Client: How does this 83-residue minibinder sit on its target, a relaxase/mobilization nuclease domain-containing protein from Bacteroides?

The starting design is: MKKFKIDISKKTLEKKAKSLEKKGTEEDMDFYMIAEFLKDAVRKSKSGKVNSSSIQKVFNAFEESEEAKKEFEKIIKEAAKLQ

The target is: MVAKISIGSSLYGALSYNGMKMNRDEGRVLGANKIILPADGHIDIARMVENFNLFMPKMGRTKKPVLHIFLNPHPDDKLTEQQYEILAREYLDKLGFGEQPFIIYKHMDIDRHHIHIVTVNVNEQGKRLNQDFL

Modelled complex:
């Protein structure tokens, strides 16, 4: 499995990017932590941003708090969606992000399906979580 | 709200998107996302140009981030000069 982490400033942009993939039937949500996913499957990006903000500091502002994680399983692996979600959750736990708000997406825009995770690298207390142990 | 008034050729935007994608995967997710949205706009266009309304839709995807919006404006101005 190959993992890549990128940081950014736009939570709305990261969620909208993944929403674009889903609108094209090239992605779906596999799971989430601390983010409400509607039962009808309708995704409101602005509401998701508000949901993430509940678990971020109200006064402190990290300039680039948004983490976008790309997980690429080995090409020979034929994983179920449940196995993809387990893989992503294990990775997040190992990274120290298991208690962060996050959303796990599966992308299906190429023959080799892969995982995208949106999370934030700061907790409610304003502490920046270290992603350098990768 | 910023309004874009210029159409940009698909070839110019494709070249810019490839450059941004490399920079984004190495430095900053905002560049990667801009690149992916631009590639989507190029793919959807039926002409040799991406019209100003399509460019505005990409800009609106960054509505909560002034930093990302400034970068997008810079990118579009640079692309307009190159075509």
């Amino acid at each position: 499995m190959v993992a890549k982490i990128s940081i950014g400033s736009s939570l709305y942009g990261a969620l909208s990017y993944n929403g674009m993939k889903m609108n094209r039937d090239e992605g779906r949500v596999l799971g989430a932590n601390k983010i409400i996913l509607p039962a009808d499957g309708h995704i409101d990006i602005a509401r998701m941003v508000e949901n993430f903000n509940l678990f971020m500091p109200k006064m402190g502002r990290t300039k680039k708090p948004v983490l976008h994680i790309f997980l690429n399983p080995h090409p020979d692996d034929k994983l179920t969606e449940q196995q993809y979600e387990i893989l992503a959750r294990e990775y997040l736990d190992k990274l120290g992000f298991g208690e962060q708000p996050f959303i796990i997406y599966k992308h299906m825009d190429i023959d080799r399906h892969h995982i995208h995770i949106v999370t934030v690298n700061v907790n409610e207390q304003g502490k920046r979580l270290n992603q350098d142990f990768l | 709200m910023k309004k874009f008034k210029i159409d940009i050729s698909k070839k110019t935007l494709e070249k810019k998107a490839k450059s941004l994608e490399k920079k984004g995967t190495e430095e900053d997710m905002d560049f990667y996302m801009i690149a992916e949205f631009l590639k989507d706009a190029v793919r959807k266009s039926k002409s040799g140009k991406v019209n100003s309304s399509s460019i505005q839709k990409v800009f609106n995807a960054f509505e909560e981030s002034e930093e990302a919006k400034k970068e997008f404006e810079k990118i579009i101005k640079e692309a307009a000069k190159l075509q």

Consultant: All structures and binding changes here are computed, not measured. Binder helix 2 lays Met29 against target strand residues Ser6, His68 and Phe70, and Met33, Phe37 and Asp40 along a target helix, from Gly13 to Arg24. In the binder's loops, Asp28 pairs with target Lys64, while Glu64 hydrogen-bonds to target Ser10 and the backbone of Leu11 and Tyr12.

Client: With that as the template, what does the swap G24Y do?

Consultant: Predicted affinity rises sharply. In binder helix 1, glycine offers only a backbone hydrogen bond to target Ser6. Tyrosine bonds to target Lys4 and Ser6 and rests against the lysine. Its reach probably outweighs the contacts lost by binder Met29 and Tyr32. This becomes the template.

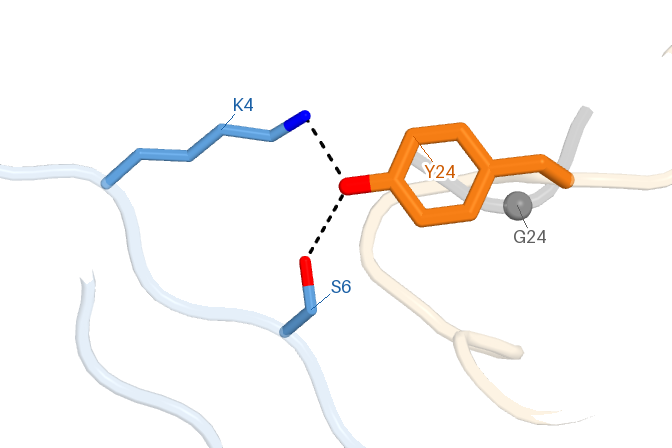
G24Y beside target Lys4 and Ser6, with the old side chain gray, the new orange and target residues blue. Only one of the repeated predictions is pictured each time, with dashes for its possible hydrogen bonds; the description keeps to bonds found in a majority of the models.

Client: What about E26V+F37Q+E64D?

Consultant: It ranks far lower. Binder Val26 loses a loop backbone bond to target Ile7, and Gln37 only grazes target Ser16, Tyr17 and Met20, which phenylalanine covers. Binder Asp64 restores bonds around target Ser10 that Glu64 no longer makes in this template. No single swap can be blamed, and none is kept.

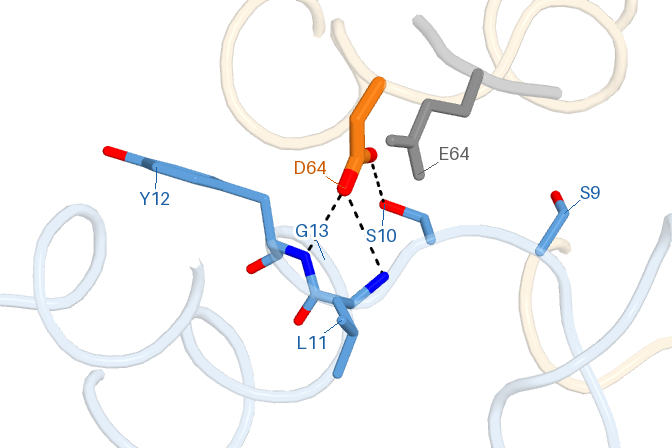
E64D with target Ser9 through Gly13.

Client: And A61I, in helix 3?

Consultant: Predicted affinity is essentially unchanged, so the template stays. Isoleucine still meets target Tyr12 but loses alanine's backbone bonds to target Ser10 and Gly13. New polar contacts from binder Ser65 and Glu67 may compensate.

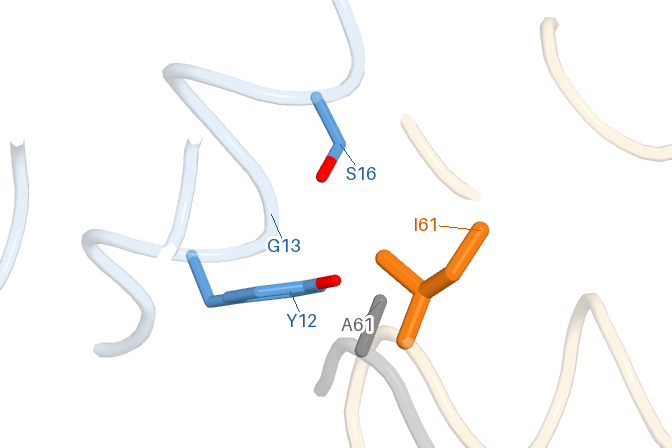
A61I with target Tyr12, Gly13 and Ser16.

Client: How does the loop swap T25E fare?

Consultant: It is computed to be strongly unfavorable. Threonine brushes target Ser6, whereas glutamate finds no steady partner. Target Lys4 gains a salt bridge to binder Glu26 but loses its hydrogen bond to binder Tyr24, possibly a poor trade.

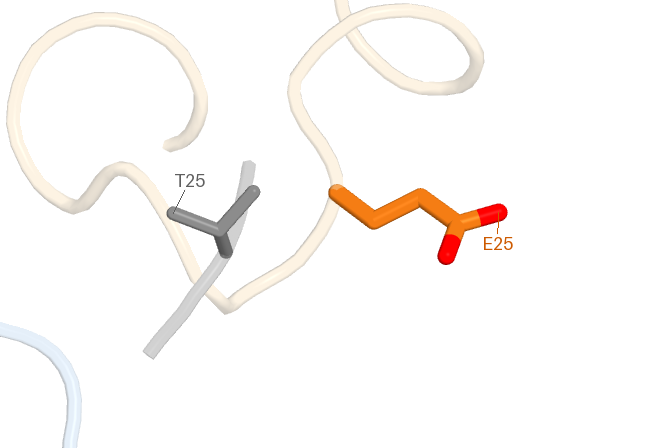
T25E, with the old binder laid onto the new pose.

Client: Further along that loop, E27W?

Consultant: Predicted affinity falls steeply. Glutamate lies against target Ile7; with tryptophan, the binder cannot be placed reliably, so contacts cannot explain why.

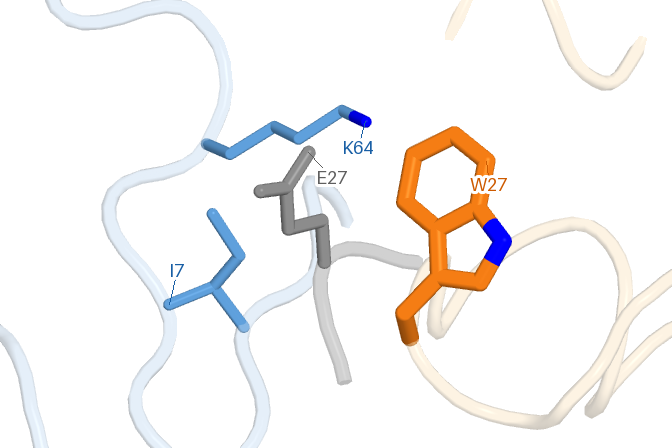
E27W laid onto the earlier pose, near target Ile7 and Lys64.

Client: What happens with M33H+F37Y+A61Y?

Consultant: That trial ranks far lower. In the template, Met33, Phe37 and Ala61 cover the target helix between Tyr12 and Met20. The variant has no dependable pose; added polarity or bulk may suit that surface poorly.

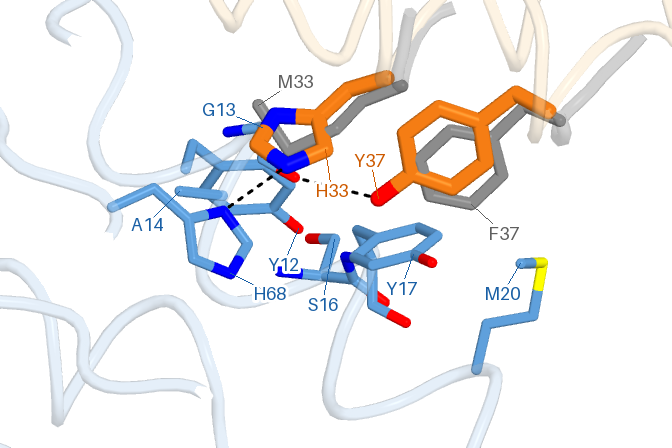
F37Y and M33H near target Gly13, Tyr17, Met20 and His68.

Client: And Y32V+A61I+E64D?

Consultant: Predicted affinity is higher, and all three enter the template. Binder Val32 gives up a faint contact with target Tyr17, and Ile61 only skims the target helix. Where Glu64 hardly engages, Asp64 bonds to target Ser10 and the backbone of Leu11 and Tyr12. A short carboxylate suits the exposed amides at a helix's start, making it a plausible contributor, though this trial does not isolate it.

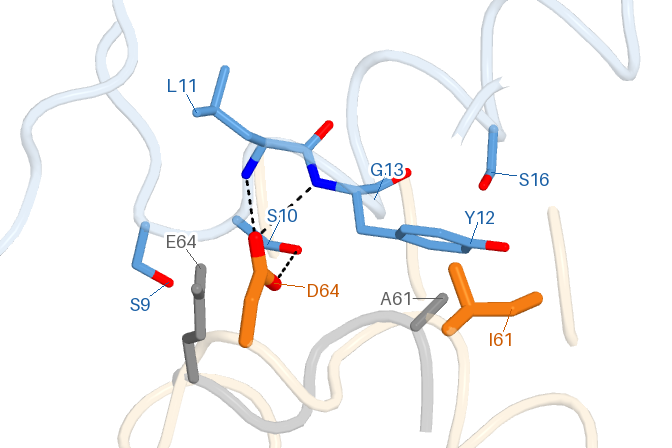
E64D and A61I with target Ser9 through Gly13 and Ser16.

Client: What does E27Y+D30A+R43K give?

Consultant: A much lower predicted affinity. No trustworthy pose emerges. Alanine cannot reproduce binder Asp30's side-chain hydrogen bonding to target Ser9, which may matter. But the trial also replaces Glu27, whose backbone bonds to target Ile7, and Lys43 retains a positive charge where arginine sits near target Arg24.

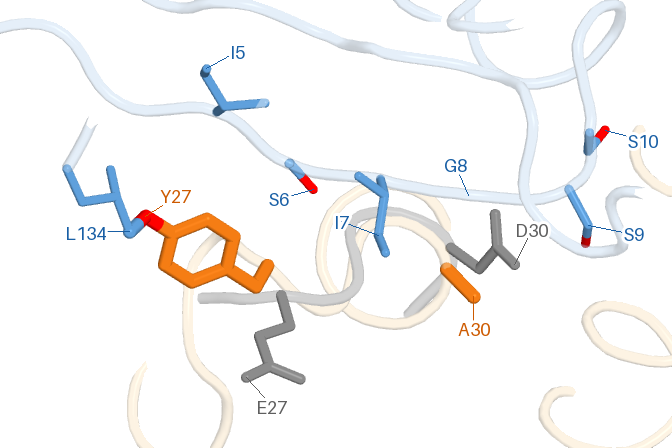
D30A and E27Y with target Ile5 through Ser10.

Client: How about D28F, just before helix 2?

Consultant: It ranks far below the template. Phenylalanine touches target Ile7, Gly8, Ser9 and Lys64 but sacrifices the salt bridge to that lysine. Charge pairing seems worth more here than added surface.

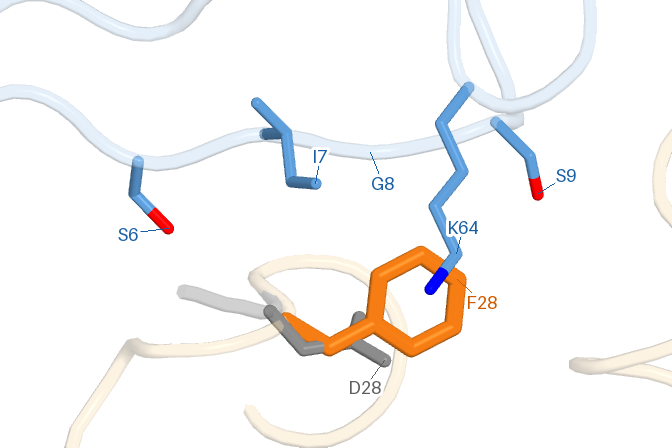
D28F with target Ser6 through Ser9 and Lys64.

Client: And D28A+D64I+E67M?

Consultant: The combination is computed to be strongly unfavorable. It removes the Asp28 and Glu67 carboxylates that pair with target Lys64, plus the one bonding around target Ser10. Greasy side chains cannot substitute for those bonds, perhaps explaining why the pose becomes uncertain.

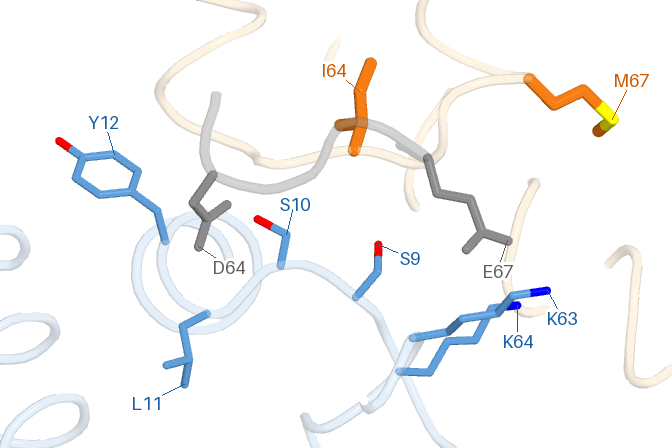
D64I and E67M laid onto the earlier pose, near target Ser10, Tyr12 and Lys64.

Client: What does M29F do in helix 2?

Consultant: Predicted affinity falls. Phenylalanine keeps methionine's contacts with target Ile7, Tyr17, His68 and Phe70, adding Ser6 and Ala14, while binder Phe62 leaves target Gly13. The contacts give no clear cause; a rigid ring may fit less comfortably than a flexible chain.

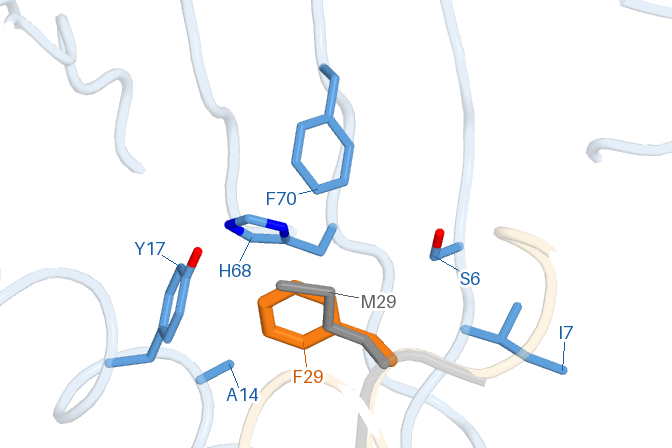
M29F among target Ser6, Ala14, Tyr17, His68 and Phe70.

Client: And M29E?

Consultant: This also ranks lower. Glutamate gains a hydrogen bond to target Ser6 but loses target Tyr17, and binder Glu26 and Glu27 lose backbone bonds to the target strand. Placing a charge against aromatic rings is probably costly.

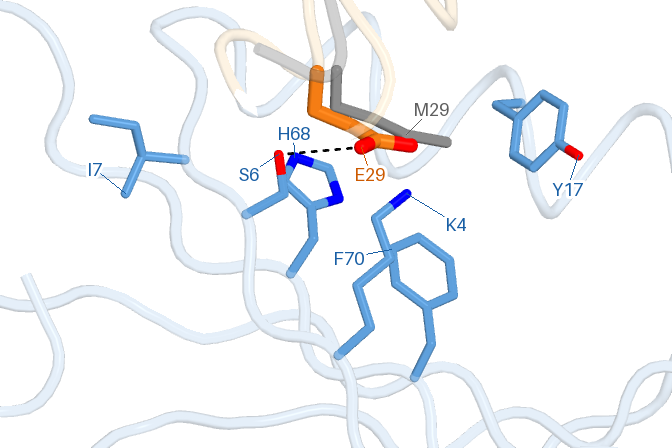
M29E among target Ser6, Tyr17, His68 and Phe70.

Client: What about F37Q alone?

Consultant: Predicted affinity is far lower. Of target Ser16, Tyr17 and Met20, glutamine retains only Met20, and binder Asp40 loses its salt bridge to target Arg24. This patch appears to want a broad nonpolar face, which could also account for the result of E26V+F37Q+E64D.

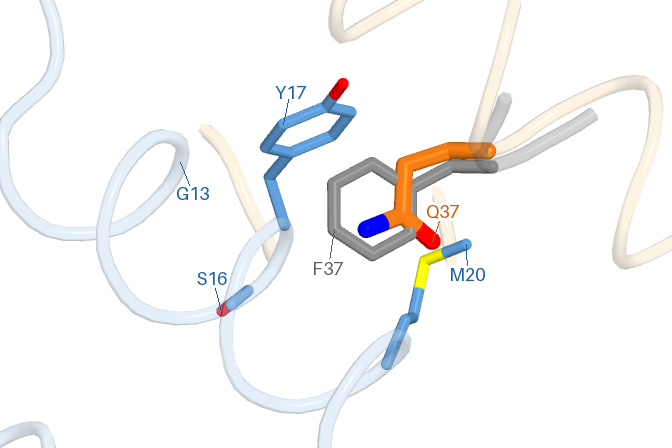
F37Q with target Gly13, Ser16, Tyr17 and Met20.

Client: How does D64P compare?

Consultant: It is computed to be very unfavorable. Proline makes no lasting target contact, and the binder sits differently. Aspartate's bonds to target Ser10, Leu11 and Tyr12 likely anchor the pose, although proline may also distort the loop.

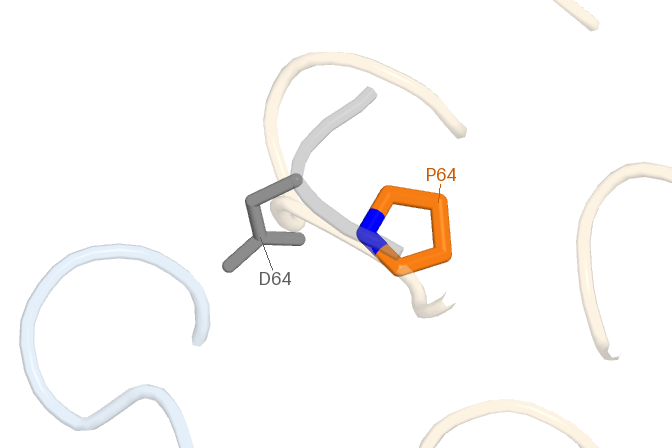
D64P, with the old binder laid onto the new pose.

Client: And M29H+M33Q+D64F?

Consultant: Predicted affinity falls a long way. Both methionines that meet target Tyr17 and His68 turn polar, while the hydrogen-bonding aspartate turns nonpolar. Any of these could hurt, and there is no reliable pose to inspect.

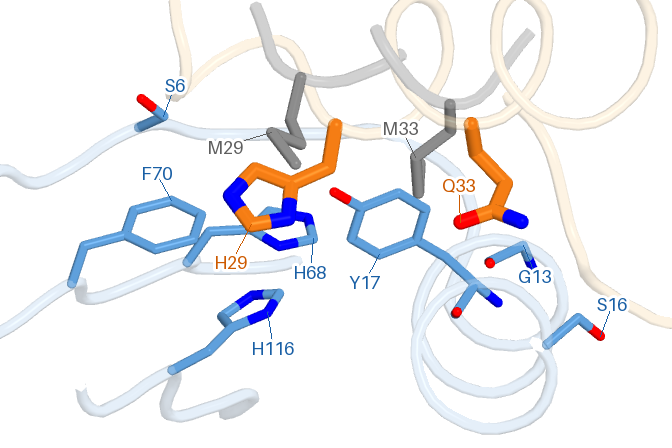
M33Q and M29H laid onto the earlier pose, near target Tyr17, His68 and Phe70.

Client: What comes of T25E+E26D+E27W?

Consultant: It ranks higher and becomes the template. Binder Glu25 gains a backbone bond to target Lys4, Asp26 trades a backbone bond to target Ser6 for a salt bridge with that lysine, and Trp27 keeps the backbone pairing with target Ile7. Binder Asp30 also gains a salt bridge to target Lys64. T25E and E27W each rank far lower alone on an earlier template, so their effects apparently depend on their neighbors or the intervening swaps.

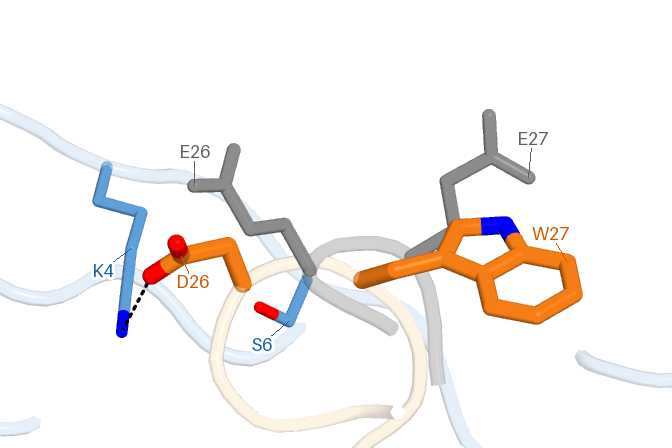
E26D and E27W with target Lys4 and Ser6.

Client: And W27E+M29F+F31L?

Consultant: That ranks much lower. Binder Glu27 loses the backbone bond to target Ile7, Phe29 gains target Ser6 and Ala14 but loses Phe70, and Leu31 drops a marginal contact with target Lys64. The new bonds from binder Glu25 and Asp30 disappear too, suggesting a disturbance across this stretch.

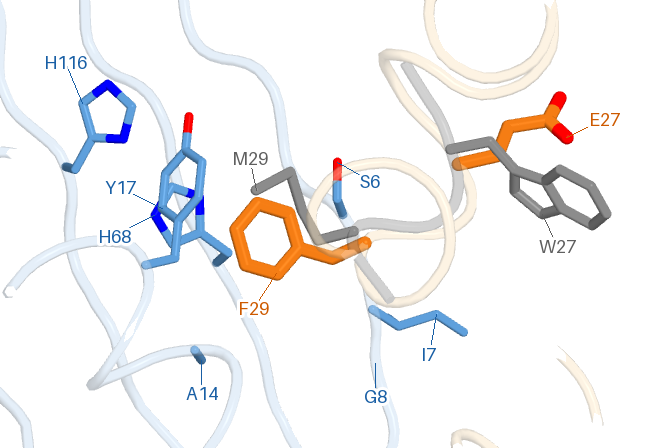
M29F and W27E near target Ser6, Ile7, Tyr17 and His68.

Client: What does D40E do in helix 2?

Consultant: Predicted affinity holds about level, and the template keeps aspartate. Either acid rests against target Met20 and pairs with target Arg24, so the extra length seems unimportant.

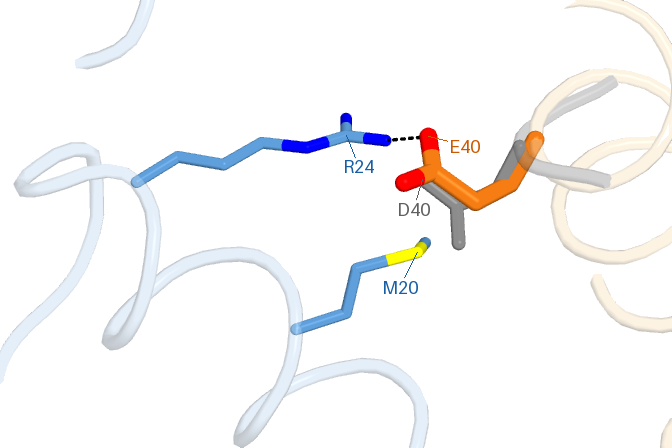
D40E with target Met20 and Arg24.

Client: Which design ranks highest overall?

Consultant: The one carrying G24Y+T25E+E26D+E27W+Y32V+A61I+E64D, with a confidently modelled interface and predicted affinity far above the start.

Its sequence is: MKKFKIDISKKTLEKKAKSLEKKYEDWDMDFVMIAEFLKDAVRKSKSGKVNSSSIQKVFNIFEDSEEAKKEFEKIIKEAAKLQ

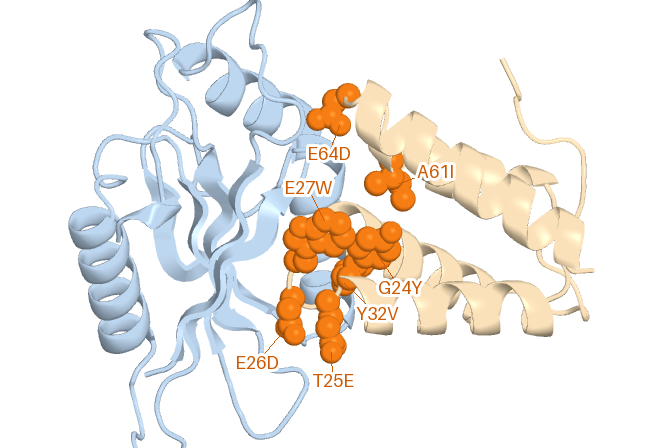
The final complex, with the target pale blue, the binder pale orange and side chains that differ from the start as orange spheres.

Client: So what does this target want from a binder?

Consultant: The predictions favor a nonpolar center on binder helix 2: flexible Met29 against target Tyr17, His68 and Phe70, and Phe37 over target Ser16, Tyr17 and Met20. Binder Met33 lies between them, though it is never swapped alone.

Around that center, they favor acids: Asp28 for target Lys64, Asp64 at the start of the target helix, and either acid at position 40 for target Arg24. Asp26 by target Lys4 and Asp30 by target Ser9 fit the pattern, on evidence from combined swaps. The binder backbone at 27 and 29 pairs with target Ile7. Tyrosine at binder position 24 brings a large predicted gain, although it is not among the final design's contacts.

They argue against making the center polar, putting phenylalanine at 29, or replacing the acids at 28 and 64 with nonpolar residues, even when a replacement touches more of the target.